# Tuning a minibinder against a DUF2188 domain-containing protein

The starting design is an 85-residue helical minibinder set against a DUF2188 domain-containing protein from Actinomycetes.

Target: MSESSTWWWRLEGPDGSEVQPEQRQEFPTRSDAESYVGEAYVELADAGVAAVTLFEDDRLVYGPMSLSAEA

Starting design: GEISKEQARLAFNFAMRLKAEAQGVPPKSSLSDEEEREAEEVAKKILKEALGIDADYEELVKLFKEDPELEKAFMNALRKIAKAQ

Predicted complex (target, then binder):
Amino acid sequence: MSESSTWWWRLEGPDGSEVQPEQRQEFPTRSDAESYVGEAYVELADAGVAAVTLFEDDRLVYGPMSLSAEA
Amino acid sequence: GEISKEQARLAFNFAMRLKAEAQGVPPKSSLSDEEEREAEEVAKKILKEALGIDADYEELVKLFKEDPELEKAFMNALRKIAKAQ
């Protein structure tokens, strides 16, 4: 029996404040979340995201991982 | 060297594995075995050519744990490569 969790990325701007997208992307697995950011990191950085932190539900898994040299 | 946008994506996945392991989290990957080998190869090429770092996996994990400026420099190099495509 599989117990599902919700995986998502906290997105931070250059000042460390959370960047809140109109629709938060949520994933059923860690692998899906990681695949997303591997495809989207340039676009995220261009949109002002300086760092990303991986969460499983309310638990910090790892991060923040910088997307920009200036962060 | 020429590194494609797709190879930069693979190298980013390798960086995520290093970050997770540096913070004591088991590394995971959605990549095939061949993609994982290429991801490590490309990432090491970038580290050597752009940053002058020639280190094995365990040393890279330690560097990602202890040197946040290395992580930023690597990510900057990846973004420049991806945008050049």
């Amino acid at each position: 029996m599989s117990e599902s969790s919700t995986w998502w990325w906290r997105l931070e701007g250059p000042d460390g404040s959370e960047v809140q997208p109109e629709q938060r992307q949520e994933f059923p697995t860690r692998s899906d979340a990681e695949s997303y950011v591997g495809e989207a990191y340039v676009e995220l950085a261009d949109a002002g995201v300086a760092a990303v932190t991986l969460f499983e539900d309310d638990r910090l898994v790892y991060g923040p991982m910088s997307l920009s040299a200036e962060a | 060297g020429e590194i494609s946008k797709e190879q930069a994506r693979l190298a980013f996945n390798f960086a995520m594995r290093l970050k997770a392991e540096a913070q004591g989290v088991p590394p995971k990957s959605s990549l095939s075995d061949e993609e994982e080998r290429e991801a490590e190869e490309v990432a090491k090429k970038i580290l050597k050519e752009a940053l002058g770092i020639d280190a094995d996996y365990e040393e890279l994990v330690k560097l990602f744990k202890e040197d946040p400026e290395l992580e930023k420099a690597f990510m900057n190099a990846l973004r420049k490569i991806a945008k050049a495509q």

Binder helix 1 lays F12 and M16 between a target helix, around V37, and a target loop, around M65. Binder K19, Q23 and E71 hydrogen-bond to that loop's backbone, while helix 4 brings R79 against target Y41 and pairs K83 with target D46.

All structures and effects on binding here are computed estimates, not measurements. Each trial mutates the parent, the best design so far. Residues belong to the binder unless marked as the target's.

## Trial 1

Q: Claim: K19I+P27Q+K28Y binds better than the parent. Agree or disagree?

A: Disagree; it is predicted to bind worse. I19 still touches target M65 but loses target Y62 and the hydrogen bond to target P64, a plausible cost. In the binder's loop, Q27 finds no lasting partner and Y28 adds target S31.

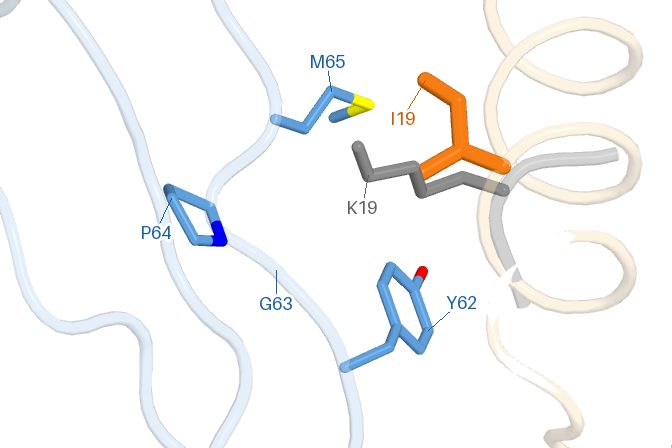
K19I beside target Y62, P64 and M65, with the old side chain gray, the new one orange and target residues blue. Here and below, any dashes link polar atoms that lie close in one sampled model; the text counts only contacts that most of the models share.

## Trial 2

Q: Should N13L+K65R+R79I be considered a downgrade?

A: No, it is a predicted upgrade and becomes the parent. I79 keeps arginine's contacts with target Y41 and A45 and adds target L67, while A8 and A82 also engage target Y41. L13 only grazes the target and R65 makes no stable contact. A nonpolar side chain at 79 probably suits this hydrophobic patch, though its effect is not isolated.

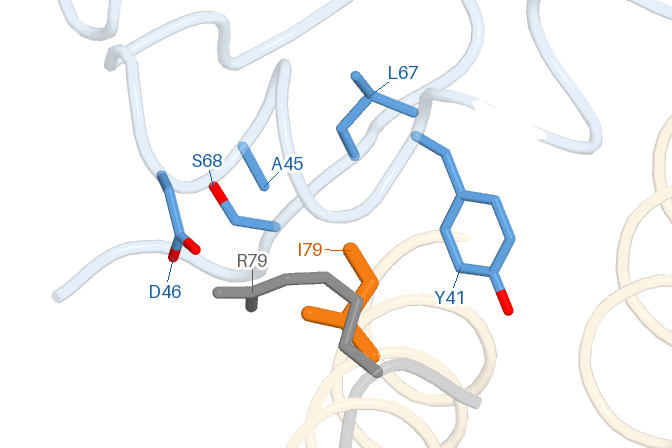
R79I among target Y41, A45, D46 and L67.

## Trial 3

Q: Does K28F+L78E+I79M retain less affinity than the parent?

A: No, its predicted affinity is about the same, and the parent stays. F28 rests on target R30 as lysine does. In helix 4, E78 hydrogen-bonds to target Y41 and M79 adds target V42, but M16 loses target E34 and V37. Gains and losses may cancel.

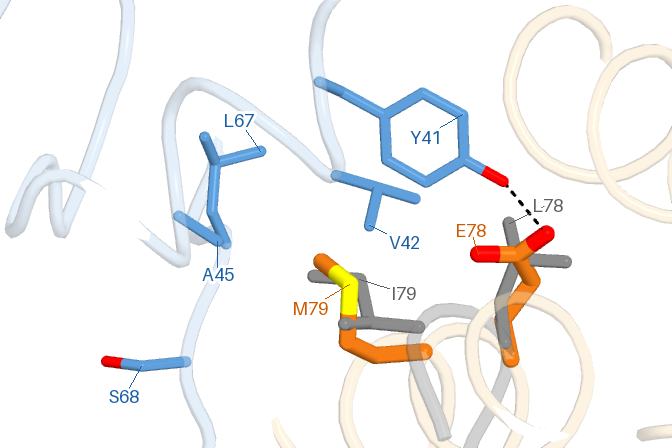
I79M and L78E near target Y41, V42, A45 and L67.

## Trial 4

Q: Pick the word for binding by A15R+K19G+P26A+L78G: stronger or weaker?

A: Much weaker, the prediction says. R15 reaches target M65 and A26 keeps the backbone bond to target R30, but G19 gives up lysine's whole hold on the target loop. Glycines at 19 and 78 may also loosen their helices.

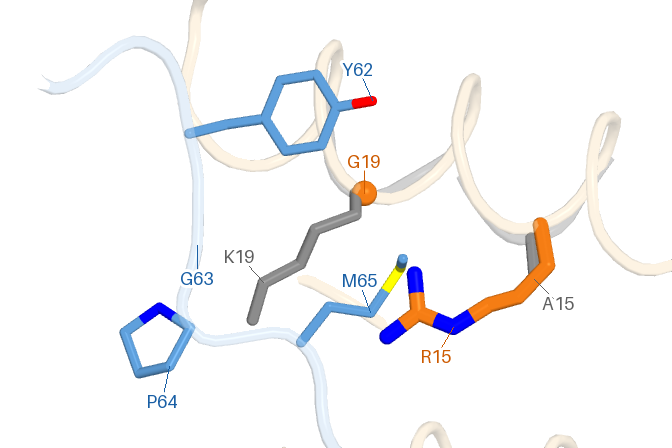
K19G and A15R beside target G63, P64 and M65.

## Trial 5

Q: Claim: P27I+E71N+L78F improves on the parent. Agree or disagree?

A: Disagree; modelled binding is far worse. N71, in helix 4, loses both target M65 and the hydrogen bond to target S66, perhaps because asparagine is too short. Positions 27 and 78 have little contact before or after.

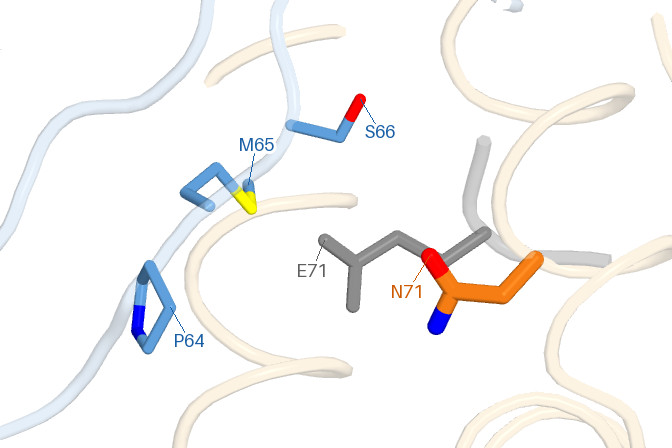
E71N beside target P64, M65 and S66.

## Trial 6

Q: Is A8Y+M16V+E71Q+N76W a step down from the parent?

A: Yes, a predicted step down. Y8 adds packing against target Y41, Q71 preserves the bond to target S66, and W76 stays on target A69. The likeliest cost is the short, branched V16, which trades target W9, E34, V37 and M65 for target Y62.

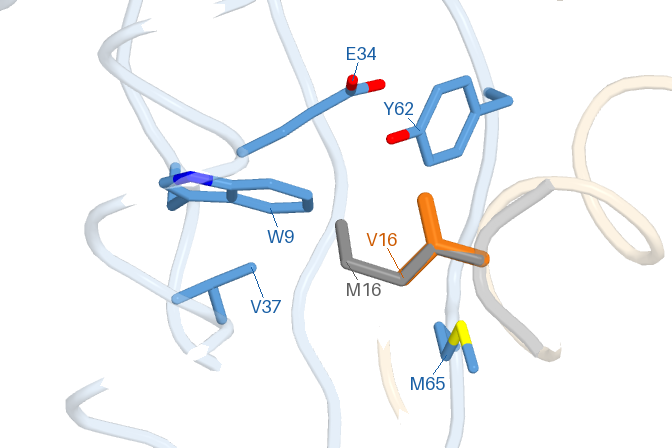
M16V among target W9, E34, V37, Y62 and M65.

## Trial 7

Q: Does M75E+L78K+I79M hold less affinity than the parent?

A: Yes, far less is predicted. M75 lies against target S66, whereas E75 only brushes that loop. M79 loses target L67 while gaining target V42 and S68, and K78 remains peripheral. Since trial 3 tolerates I79M, the new charges are the stronger suspects.

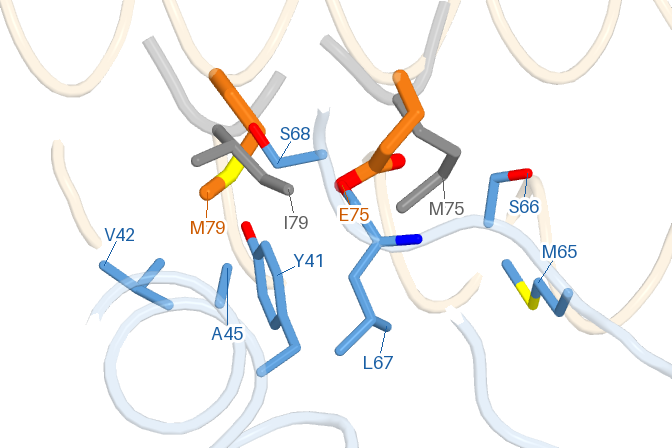
I79M and M75E near target Y41, A45, S66 and L67.

## Trial 8

Q: Is binding stronger or weaker with R9E+K28R+E71R?

A: Weaker, as computed. E9, in helix 1, puts a negative charge near target E39, and R28 only skims target R30. R71 leaves the target loop, and K19's bond to target P64 also disappears. Repulsion and lost hydrogen bonds may both contribute.

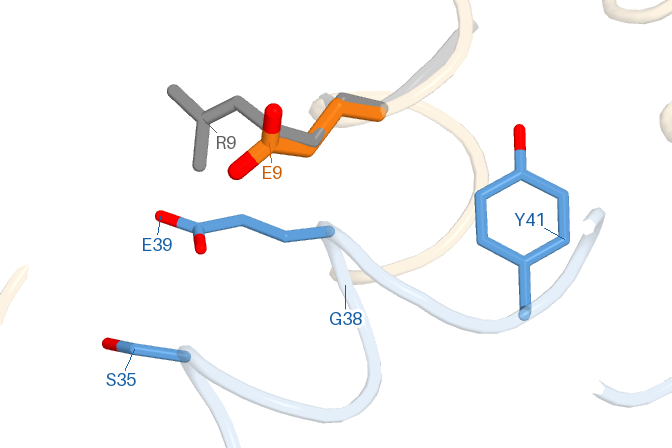
R9E beside target G38 and E39.

## Trial 9

Q: Claim: R9L+K19R+K83S is a better binder than the parent. Agree or disagree?

A: Disagree; it is expected to bind worse. L9 stays on target G38, but S83 forfeits the salt bridge to target D46. R19 loses the bond to target P64 despite keeping its charge, suggesting that lysine's shape matters.

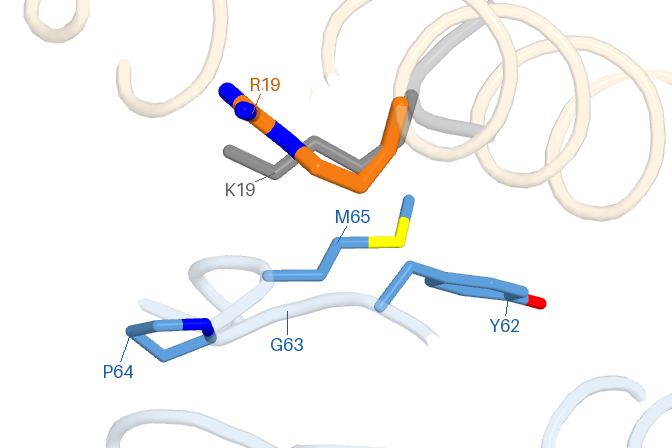
K19R beside target Y62, P64 and M65.

## Trial 10

Q: Should M16L+K28G+N76A count as a downgrade?

A: No, it is a computed upgrade and the new parent. L16 keeps target W9, E34 and M65 but releases target V37. G28 largely lets go of target R30, and A76 adds target A71. Leucine may fit with less loss of flexibility than methionine, but the contacts do not clearly explain the gain.

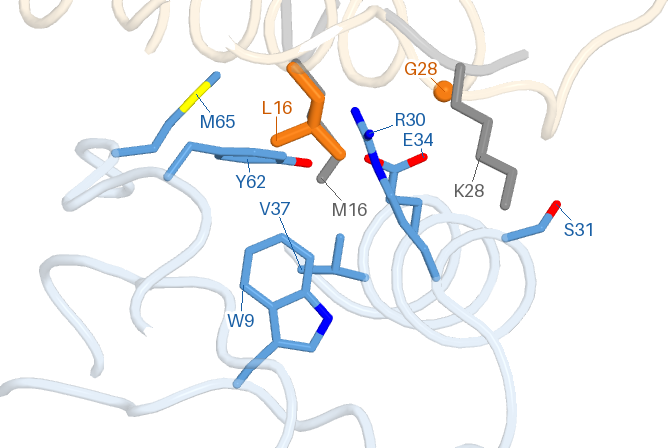
M16L and K28G near target W9, R30, E34 and M65.

## Trial 11

Q: Does L16M+G28K+A76E+I79R retain less affinity than the parent?

A: Yes, it is predicted to retain less. M16 and K28 recover their earlier contacts, E76 bonds to the backbone of target A69, and R79 forms a salt bridge with target D46. However, position 79 loses target L67, and A8 and A82 lose target Y41. The new polar links apparently fail to compensate.

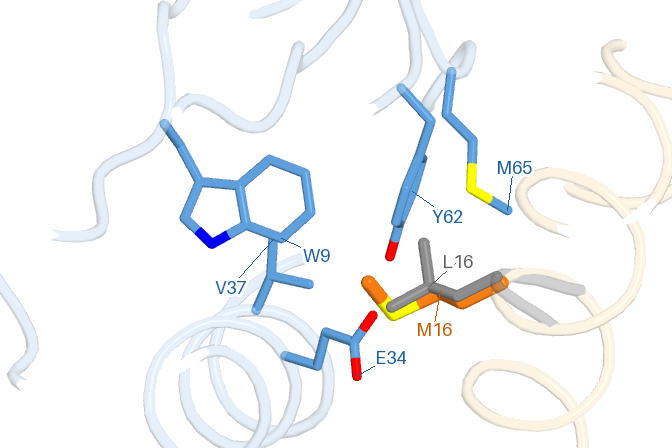
L16M among target W9, E34, V37 and M65.

## Trial 12

Q: Which describes binding by R9E+V25L+P27D+K83L: stronger or weaker?

A: Weaker, by prediction. Contacts at loop positions 25 and 27 are unchanged. E9 replaces a salt bridge to target E39 with a like-charge pairing, and L83 keeps target V42 but cannot pair with target D46. These acidic sites seem to prefer positive partners.

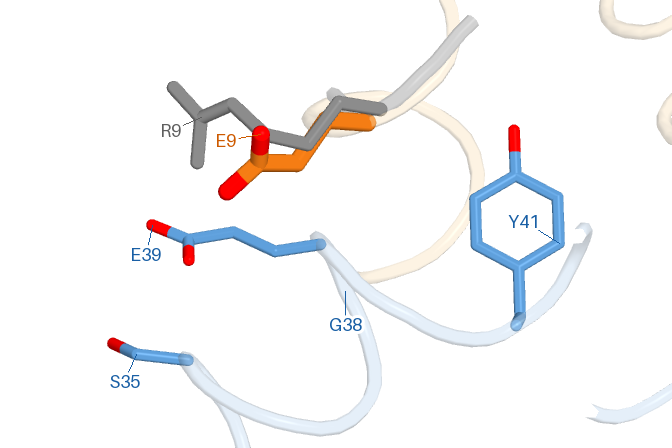
R9E near target S35, G38, E39 and Y41.

## Trial 13

Q: Claim: L16Y+S30D+E71F outbinds the parent. Agree or disagree?

A: Disagree; predicted binding is far worse. The larger Y16 exchanges target E34 for target V37 and Y62, and D30 eases off target S31. F71 touches target M65 but cannot hydrogen-bond through its side chain, and K19 loses its bond too. A looser hold on the target loop is one likely cause.

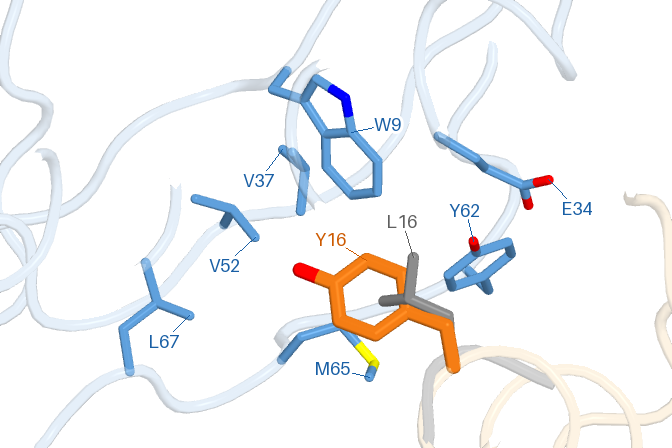
L16Y among target W9, V37, Y62 and M65.

## Trial 14

Q: Would F12Y+L16W+G28Y be a downgrade?

A: Yes, a large one in the prediction. Y12 loses target L67, Y28 settles on target R30, and W16 leaves target E34 while reaching target V37, V52 and Y62. Together with trial 13, this suggests that a bulky ring at 16 disturbs the fit despite touching more of the target.

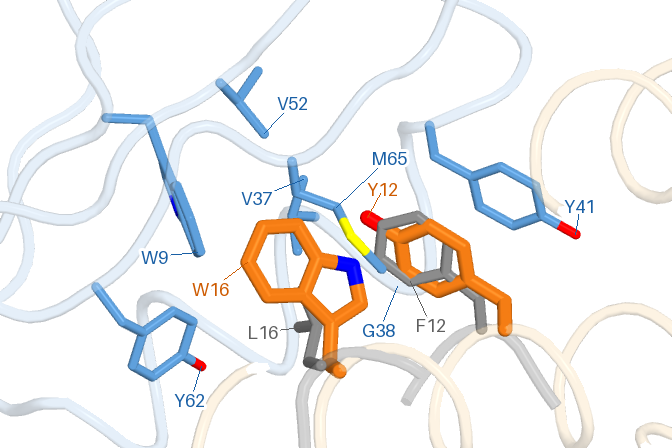
L16W and F12Y among target W9, V37, Y41, V52 and Y62.

## Trial 15

Q: Does Q23K+M75K+A76D keep less affinity than the parent?

A: Yes, its modelled affinity is much lower. K23 stays on target Y62 but drops the backbone bond to target G63, and D76 loses target A71. K75 keeps methionine's contacts, though a charge against the nonpolar target M65 may be costly.

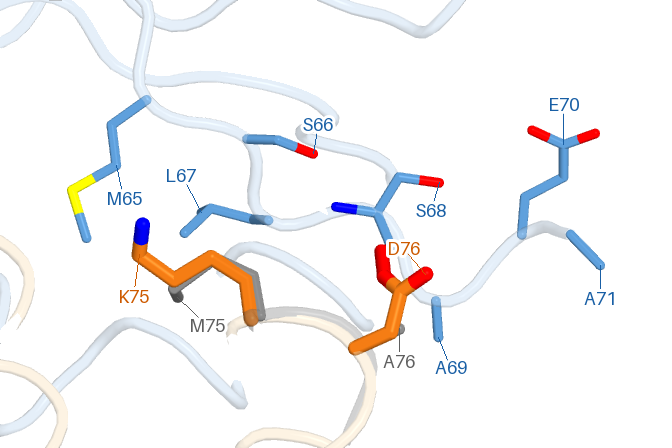
M75K and A76D along target M65, S66, A69 and A71.

## Trial 16

Q: Choose the word for binding by K19E+A20E+K72Y+M75D: stronger or weaker?

A: Far weaker, as modelled. E20 gains bonds to target R30 and Y62 but sits near the like-charged target E34, and Y72 bonds to the backbone of target E70. Meanwhile E19 loses the bond to target P64, and D75 scarcely reaches target M65 and S66. Those losses probably outweigh the additions.

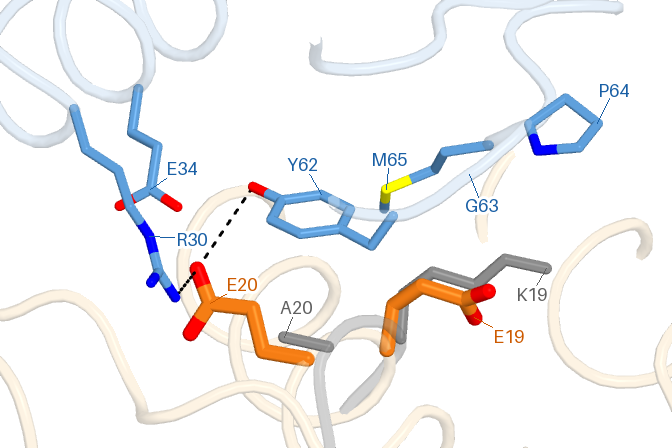
K19E and A20E near target R30, E34, Y62 and P64.

## Trial 17

Q: Claim: G1S+E2P+A39G+A76Y binds better than the parent. Agree or disagree?

A: Agree; it is predicted to bind better and is carried forward. Y76 keeps target A69 and A71 and adds target E70, plausibly because its ring offers a broader surface. The other mutations make no lasting target contact, though indirect effects remain possible.

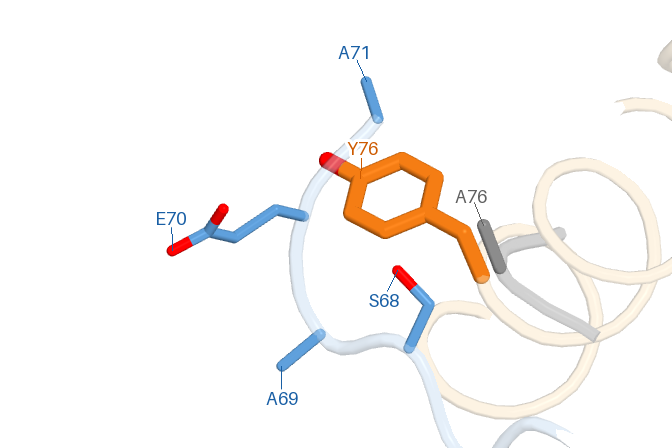
A76Y beside target A69, E70 and A71.

## The resulting design

The best design comes from trial 17 and is predicted to bind far better than the start. It carries G1S+E2P+N13L+M16L+K28G+A39G+K65R+N76Y+R79I.

Final design: SPISKEQARLAFLFALRLKAEAQGVPPGSSLSDEEEREGEEVAKKILKEALGIDADYEELVKLFREDPELEKAFMYALIKIAKAQ

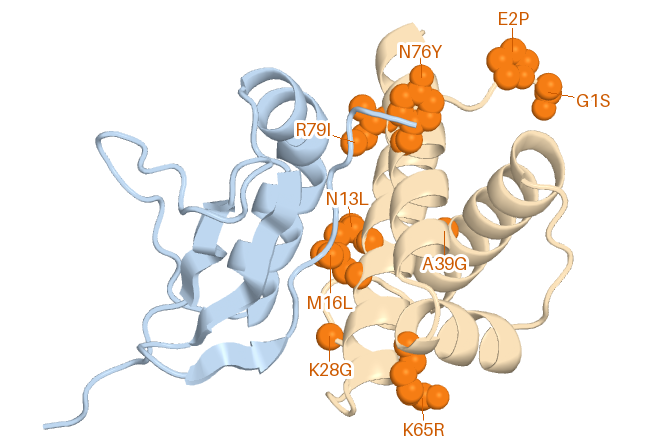
The final complex, with the target pale blue, the binder pale orange and side chains that differ from the start as orange spheres.

## What this target wants

Because the mutations come in groups, preferences at single positions are inferences. The predictions favor a nonpolar center: F12 against target V37, G38, Y41 and L67, a medium-sized L16 against target W9 and M65, M75 on the target loop, and I79 against target Y41 and L67. Tyrosine at 76 appears to suit the target's tail.

Around that center, they favor K19, Q23 and E71 bonding to the backbone of target P64, G63 and S66, respectively, and positive side chains at 9 and 83 facing target E39 and D46.

They disfavor valine or large rings at 16, charge at 75, acids at 9 or 76, and replacing K19 or E71, even when a variant gains contacts elsewhere.